User: The target is shikimate kinase from Thermodesulfobacteriota.

Target sequence: MKNVVLTGYRCTGKTSVGRGLATRLRRPFFDTDDLVRERTGMSVRRIVAEQGWASFRAVEKAVIADLASMQGAVVALGGGAVLDPENAAAVKENGRVIWLVADARTIVARMGEDPVSASQRPSLRGTDRLTETVQVLSERTPVYRAAADFTVDTTGKTVDDIAAEIDGFLARIPDMTPPGGTDPCGS

Starting nanobody, numbered sequentially: EVQLVESGGGLVQAGGFLRLSCELRGSVSGTNPMAWFRQAPGKEREFVAGMFGLAYYEEFVKGRFTISRDNAKSTVYLQMSSLKPEDTAIYFCARAKSKSLSVDPEDYEYWGRGTQVTVSS

Computed backbone of the complex, before any changes:
């Protein structure tokens, strides 16, 4: 049974949707930023400030490699994780990638409502939030699209609505059901 | 021929600690997730913690319990600290049917007989 992997820019709901989906599917949930923090004892913001982006990306890659060796998990990826082609390949080989989409204004509004997210993430460009969000989305959208097996627009939807939409998609895919337990060839 | 043998249970006062062990005896192919479940009197068997490379914990034990695995000894451990009376239960070790870590007892094919943990107030 493959992993369910959520990708997309920050504040598109990956963690909240991922937790809700994991509960519905009775699967474990992992967030790559949480695993980085647990492994290093440091927030992403602190790692970047003290050790640089290359250090953070190296730890993130190690975390993703560990997750890619698992089956049956729900995983929320950090927003820049799939920019590395090796990360993208690893999560796609053993997972189904769901791209969570929101427009730039929705993302900026959500940033304002989540002081932990805003305080934990460094500015990527040092510009105002909306300008930065538009620019980063424009640059990353082709990568998210190329990685995705399914796309969900989160604008105006509840976590439950989004999780149900993903659940409906997964129900149509055979490799998202438990493998082999009753299959004579698999057992 | 496959056996899971739990040990390390016992009686302990609230705030105390115990270390459970689960030894896998016999031959199985590959490495599948191992998990600890518990069952209090009159309640359903519930997931506590599981491991397959990475560890996963139910919220009610997070920060208090640690699962670990020694592949050379074919043994899985559950280190329990800050124990509460509501942790009182029979603790069962289980090995999953597949390489998918799950919180559902129906996804586990091998079970130990259990070890009693009793936490007095």
């Amino acid at each position: 049974m493959k992993n369910v992997v959520l990708t997309g820019y920050r504040c598109t709901g990956k963690t909240s949707v991922g937790r809700g989906l994991a509960t519905r599917l009775r699967r474990p949930f992992f967030d790559t930023d949480d695993l980085v923090r647990e492994r290093t004892g440091m927030s992403v913001r602190r790692i970047v400030a003290e050790q640089g982006w290359a250090s953070f990306r190296a730890v993130e890659k190690a975390v993703i490699a560990d997750l890619a060796s698992m089956q049956g998990a729900v995983v929320a990826l950090g927003g820049g994780a799939v920019l590395d082609p090796e990360n993208a390949a690893a999560v796609k080989e053993n997972g189904r990638v769901i791209w969570l989409v929101a427009d730039a204004r929705t993302i900026v509004a959500r940033m304002g409502e989540d002081p932990v997210s805003a305080s934990q993430r460094p500015s990527l460009r040092g510009t105002d939030r909306l300008t930065e969000t538009v620019q980063v989305l424009s640059e990353r959208t082709p990568v998210y699209r190329a990685a995705a097996d399914f796309t969900v627009d989160t604008t105006g939807k509840t976590v439950d609505d989004i999780a149900a939409e993903i659940d409906g998609f997964l129900a149509r895919i055979p490799d998202m059901t438990p493998p082999g337990g009753t299959d004579p060839c698999g057992s | 021929e496959v056996q899971l043998v739990e040990s390390g249970g016992g009686l302990v006062q609230a705030g105390g600690f115990l270390r459970l062990s689960c030894e896998l005896r016999g031959s199985v192919s590959g490495t599948n997730p191992m998990a600890w479940f518990r069952q209090a009197p009159g309640k359903e068997r519930e997931f506590v913690a599981g491991m397959f490379g990475l560890a996963y914990y139910e919220e009610f034990v997070k920060g208090r319990f640690t699962i670990s695995r020694d592949n050379a000894k074919s043994t899985v451990y559950l280190q329990m600290s800050s124990l509460k009376p509501e942790d009182t239960a029979i603790y069962f070790c289980a090995r999953a049917k597949s390489k998918s870590l799950s919180v559902d007892p129906e996804d586990y094919e091998y079970w130990g007989r259990g070890t009693q943990v009793t936490v007095s107030s």

Reply: All structures and binding outcomes here are computed predictions, not measurements.

User: How would binding shift if the nanobody took on p.Leu101Asp?

Reply: It is predicted to weaken sharply. Leu101 in CDR3 rests against the target's Pro28, whereas the aspartate mutant finds no reliable binding position. A charge is probably a poor partner for that nonpolar ring.

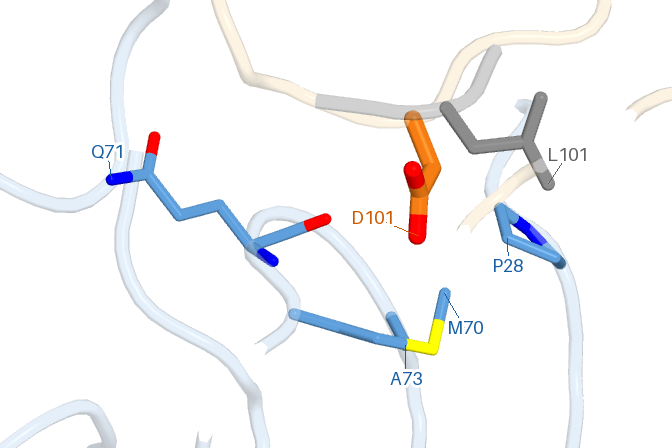
p.Leu101Asp overlaid on the earlier pose near target Pro28 and Met70, with the old side chain gray, the new one orange and target residues blue. Only one of the repeated predictions is pictured each time, with dashes for its possible hydrogen bonds; the description keeps to bonds found in a majority of the models.

User: Does p.Gly53Ser outperform the starting design?

Reply: Yes, in the prediction, and it becomes the current lead. Gly53 in CDR2 has no consistent contact. Serine sits against the target's Asp66 and hydrogen-bonds to its backbone and to Ser69, so a small hydroxyl seems to suit this helix. The binder's Leu101 also gains contact with target Met70.

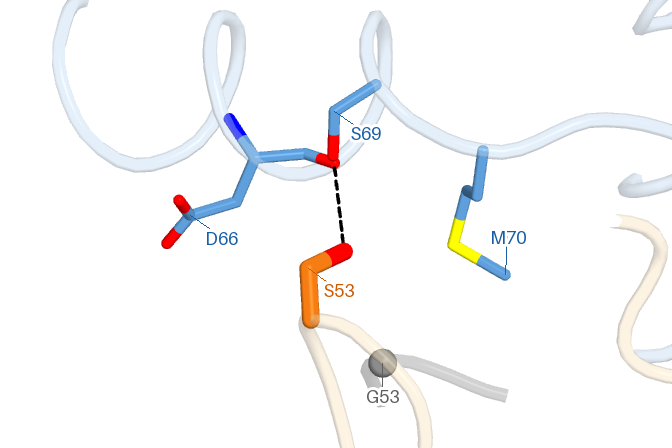
p.Gly53Ser beside target Asp66, Ser69 and Met70.

User: Would p.Leu54Arg help or hurt?

Reply: It is expected to hurt badly. Leu54 in CDR2 nestles among the target's Phe30, Leu35, Asp66 and Leu67, and with arginine no convincing complex forms. This mostly greasy patch likely resists burying a charge, even with Asp66 nearby.

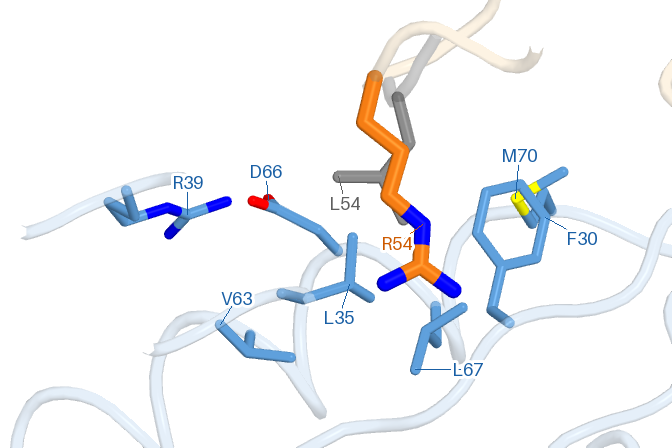
p.Leu54Arg overlaid on the earlier pose near target Phe30, Leu35, Asp66 and Leu67.

User: Rate p.Leu54Ala + p.Tyr56Trp + p.Ser100Tyr: helps, hurts or neutral?

Reply: It hurts greatly, by prediction. In the current lead, Leu54 fills its patch, Tyr56 in CDR2 lies on target Pro28, Phe29 and Phe30, and Ser100 in CDR3 meets target Gln71. The mutant has no dependable pose. Shrinking Leu54 is a plausible cause, but the three effects cannot be separated.

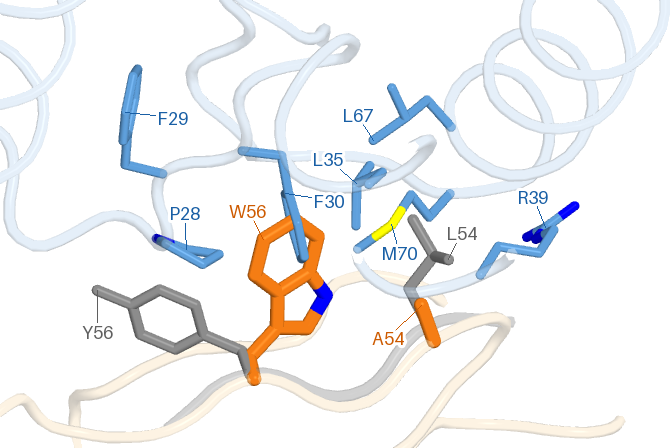
p.Leu54Ala and p.Tyr56Trp overlaid on the earlier pose near target Pro28, Phe29, Phe30 and Leu67.

User: What would p.Val103Leu do to binding?

Reply: It would probably strengthen it, so this mutant becomes the current lead. Valine at this CDR3 position touches only the target's Arg26. Leucine spans Arg26, Arg27 and Pro28, and a backbone hydrogen bond forms with Arg26. Its extra reach presumably covers the proline and the nonpolar stems of the arginines.

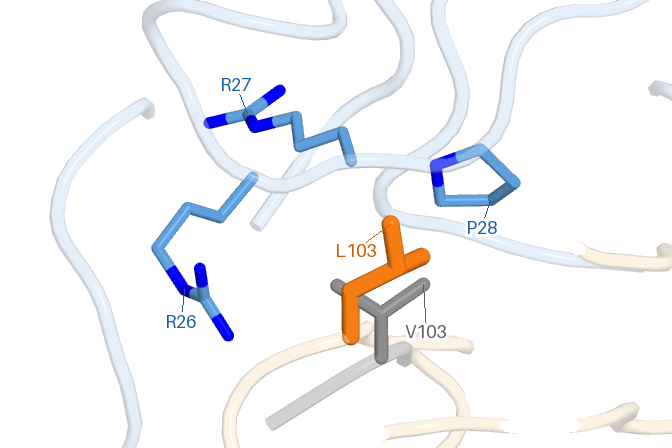
p.Val103Leu beside target Arg26, Arg27 and Pro28.

User: Does p.Ser53His beat the current lead?

Reply: No, it is predicted to underperform. Histidine keeps a hydrogen bond to the target's Ser69 and touches Met70, but gives up serine's contact and backbone hydrogen bond with Asp66. The ring may be too large to tuck against the helix.

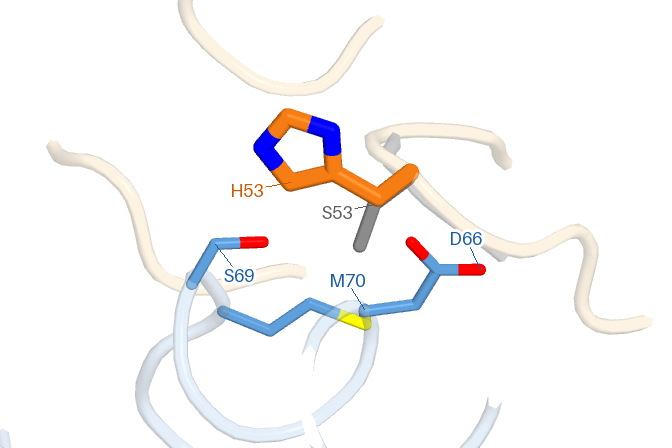
p.Ser53His beside target Asp66, Ser69 and Met70.

User: Would p.Tyr56Trp on its own help or hurt?

Reply: Neither, really, in the model, and it is not kept. Tyrosine covers the target's Pro28, Phe29 and Phe30, while tryptophan retains Pro28 and Phe30. Either aromatic ring appears to serve on this surface.

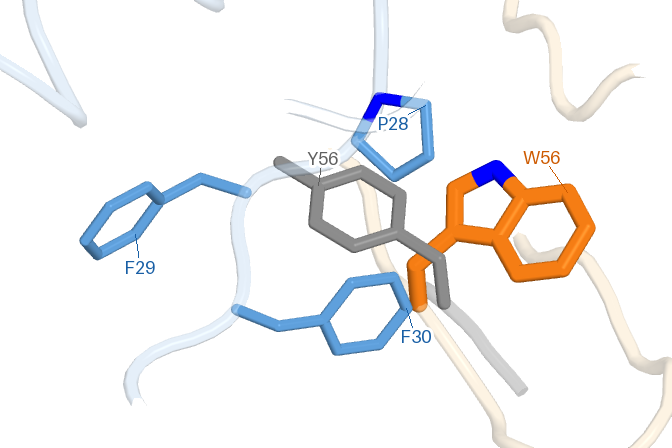
p.Tyr56Trp beside target Pro28, Phe29 and Phe30.

User: How does p.Ser53Phe rate?

Reply: It hurts predicted binding. Phenylalanine leans on the target's Ser69 and Met70 but makes neither of serine's hydrogen bonds, and the binder's Lys99 loses its backbone bond to target Gln71. As with histidine, added bulk seems a poor trade for the bond to Asp66.

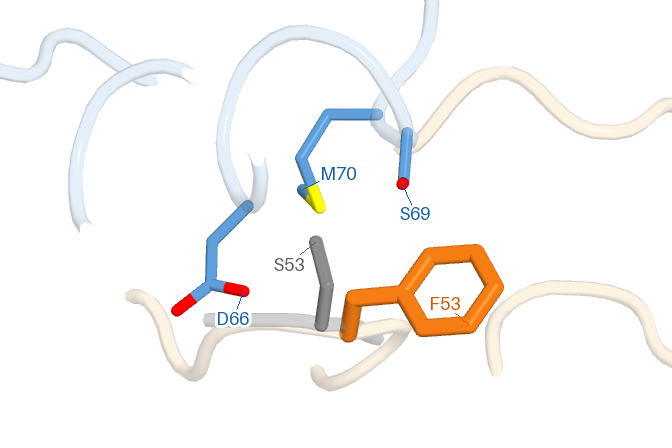
p.Ser53Phe beside target Asp66, Ser69 and Met70.

User: How would binding change with p.Leu54Gly?

Reply: It would likely weaken drastically. In the current lead, Leu54 contacts the target's Phe30, Asp66, Leu67 and Met70, and without its side chain the model cannot place the binder reliably. Since arginine also fares badly, the site seems to need bulk that is nonpolar.

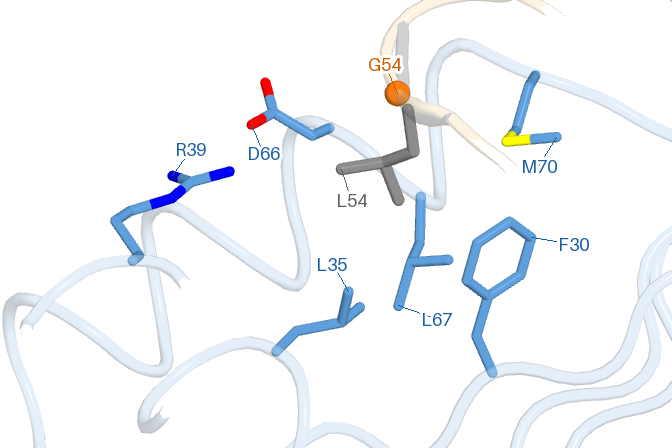
p.Leu54Gly overlaid on the earlier pose near target Phe30, Asp66, Leu67 and Met70.

User: Does p.Ala55Thr + p.Tyr56Trp + p.Ser100Ala outperform the current lead?

Reply: Yes, it is predicted to, and all three substitutions carry forward. Thr55 in CDR2 only grazes the target's Phe30, as alanine does. Trp56 covers Pro28, Phe29 and Phe30 like tyrosine, and Ala100 meets Gln71 like serine. The binder's Leu101 even loses its Pro28 contact and its backbone bond to Gln71, so the contacts do not explain the gain. Trp56 alone is neutral, and no single substitution can take the credit.

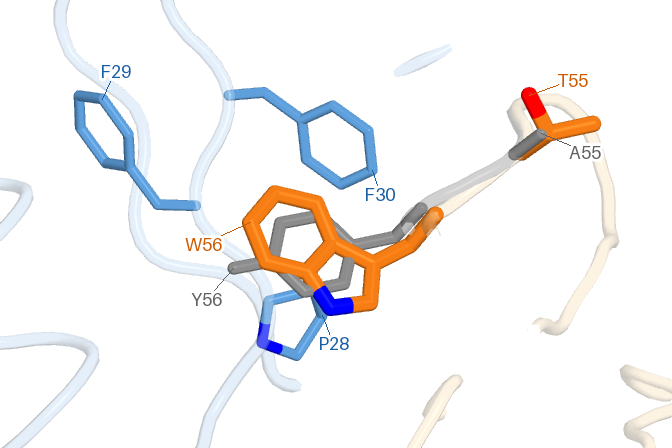
p.Ala55Thr and p.Tyr56Trp beside target Pro28, Phe29 and Phe30.

User: Would p.Leu103Tyr help or hurt?

Reply: Neither, by prediction, so leucine stays. Both side chains lie along the target's Arg26, Arg27 and Pro28. The binder's Leu101 gains contact with Pro28 and Phe30 and a backbone bond to Gln71, while Leu54, Trp56 and Lys99 lose touch with target Asp66, Phe30 and Gln71, respectively. These shifts may cancel out.

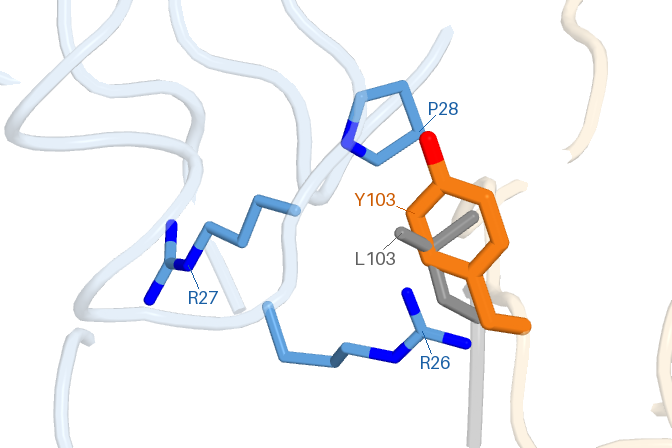
p.Leu103Tyr beside target Arg26, Arg27 and Pro28.

User: Rate p.Leu103Glu: helps, hurts or neutral?

Reply: It is predicted to hurt severely. Leucine's contacts with the target's Arg26, Arg27 and Pro28 give way to no credible pose. Glutamate might look like a natural partner for arginines, but this position apparently relies on nonpolar packing.

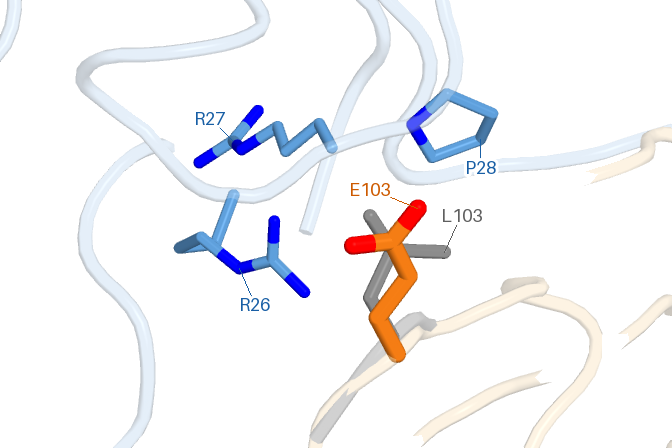
p.Leu103Glu overlaid on the earlier pose near target Arg26, Arg27 and Pro28.

User: How would binding shift with p.Ser53Glu + p.Ser98Gly + p.Leu103Val?

Reply: It would probably weaken a great deal. Glu53 touches only the target's Met70, losing serine's hydrogen bonds to Asp66 and Ser69. Gly98 in CDR3 drops a faint contact with Gln71, and Val103 keeps Arg26, with a backbone bond, and Pro28 but misses Arg27. The binder's Leu101 gains contacts while Phe52, Leu54 and Lys99 lose some. The changes at 53 and 103 both undo earlier gains, so both may contribute.

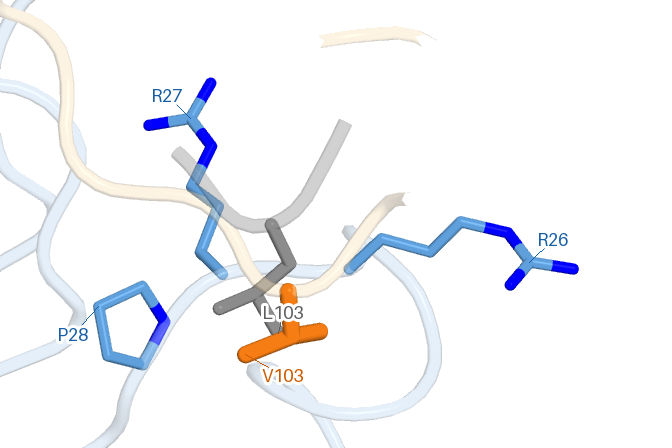
p.Leu103Val beside target Arg26, Arg27 and Pro28.

User: Is p.Leu103Trp better than the current lead?

Reply: No, it is predicted to be far worse. Leucine fits along the target's Arg26, Arg27 and Pro28, but tryptophan leaves the binder without a trustworthy placement. Since tyrosine is tolerated, the double ring may exceed the room available.

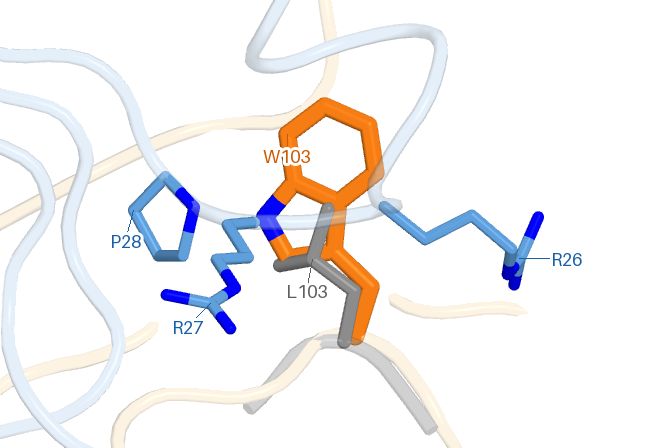
p.Leu103Trp beside target Arg26, Arg27 and Pro28.

User: Would p.Ser53Arg + p.Leu54Val + p.Leu103Val help or hurt?

Reply: It is expected to hurt heavily. Arg53 forms a salt bridge with the target's Asp66 in place of serine's hydrogen bonds. Val54 keeps Phe30, Leu67 and Met70 but no longer reaches Leu35 or Asp66, and Val103 touches only Arg26. The salt bridge evidently does not offset these losses, though their individual costs are unknown.

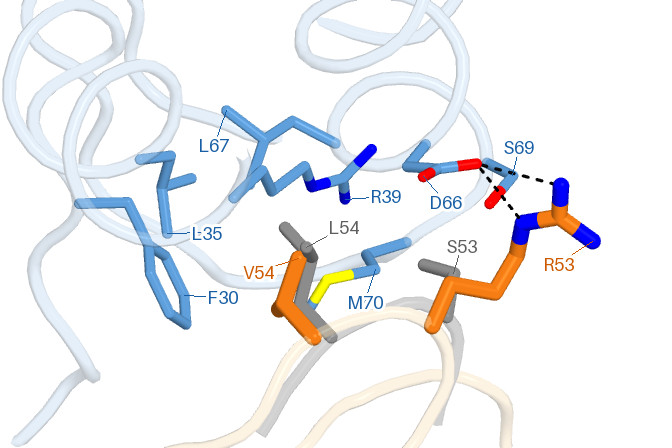
p.Ser53Arg and p.Leu54Val beside target Phe30, Leu35, Asp66, Leu67, Ser69 and Met70.

User: How does p.Lys99Tyr rate?

Reply: It hurts predicted binding greatly. Lys99 in CDR3 lies against the target's Gln71, and their backbones hydrogen-bond. With tyrosine, no well-defined complex emerges. That bond needs no particular side chain, so the ring may crowd the site or reshape the loop.

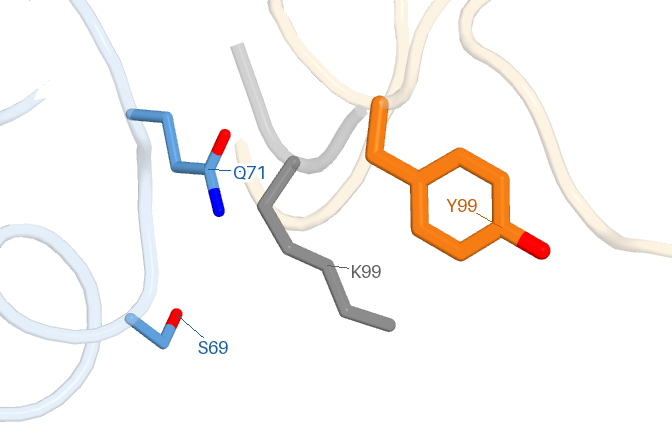
p.Lys99Tyr overlaid on the earlier pose near target Ser69 and Gln71.

User: What would p.Ser53Asp + p.Glu58Leu + p.Leu103Val do to binding?

Reply: It would likely weaken it sharply, and the binder adopts a different pose. Asp53 replaces serine's hydrogen bonds with a negative charge near the target's Asp66, which probably repels it. Leu58 in CDR2 meets target Arg26 and Arg27, where glutamate has no lasting contact, while Val103 retains only Pro28. No one substitution is isolated as the cause.

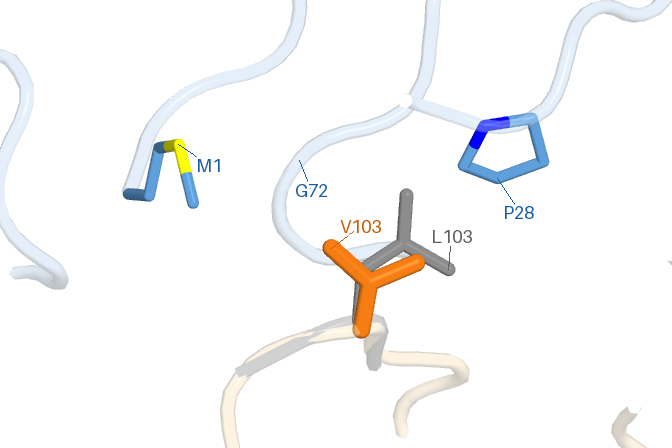
p.Leu103Val near target Met1, Pro28 and Gly72, with the old binder overlaid on the new pose.

User: Which design comes out best overall?

Reply: The one carrying p.Gly53Ser + p.Ala55Thr + p.Tyr56Trp + p.Ser100Ala + p.Val103Leu. It is predicted to bind far better than the starting nanobody, with a confidently modelled interface.

Final sequence: EVQLVESGGGLVQAGGFLRLSCELRGSVSGTNPMAWFRQAPGKEREFVAGMFSLTWYEEFVKGRFTISRDNAKSTVYLQMSSLKPEDTAIYFCARAKSKALSLDPEDYEYWGRGTQVTVSS

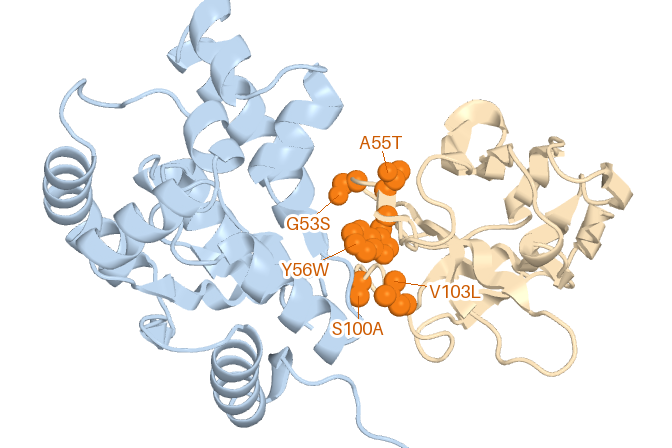
The final complex, with the target pale blue, the binder pale orange and side chains that differ from the start as orange spheres.

User: What does this target want from a binder?

Reply: In CDR2, the predictions favor leucine at 54, set into the patch of target Phe30, Leu35, Asp66, Leu67 and Met70. Beside it they favor a small serine at 53, hydrogen-bonding to Ser69 and the Asp66 backbone, and tyrosine or tryptophan at 56 over Pro28, Phe29 and Phe30. The binder's Phe52 also touches Met70, though no mutant tests it.

In CDR3, they favor Lys99 against target Gln71, a nonpolar Leu101 near Pro28 and Met70, and leucine or tyrosine at 103 along Arg26, Arg27 and Pro28. The binder's Thr55 and Ala100 are supported only together with Trp56.

They disfavor arginine or glycine at 54, rings at 53, tyrosine at 99, aspartate at 101, and glutamate or tryptophan at 103. Charges at 53 also fare poorly, though they appear only in combinations. Overall, the predictions favor well-sized nonpolar side chains and a few well-placed hydrogen bonds over new charges.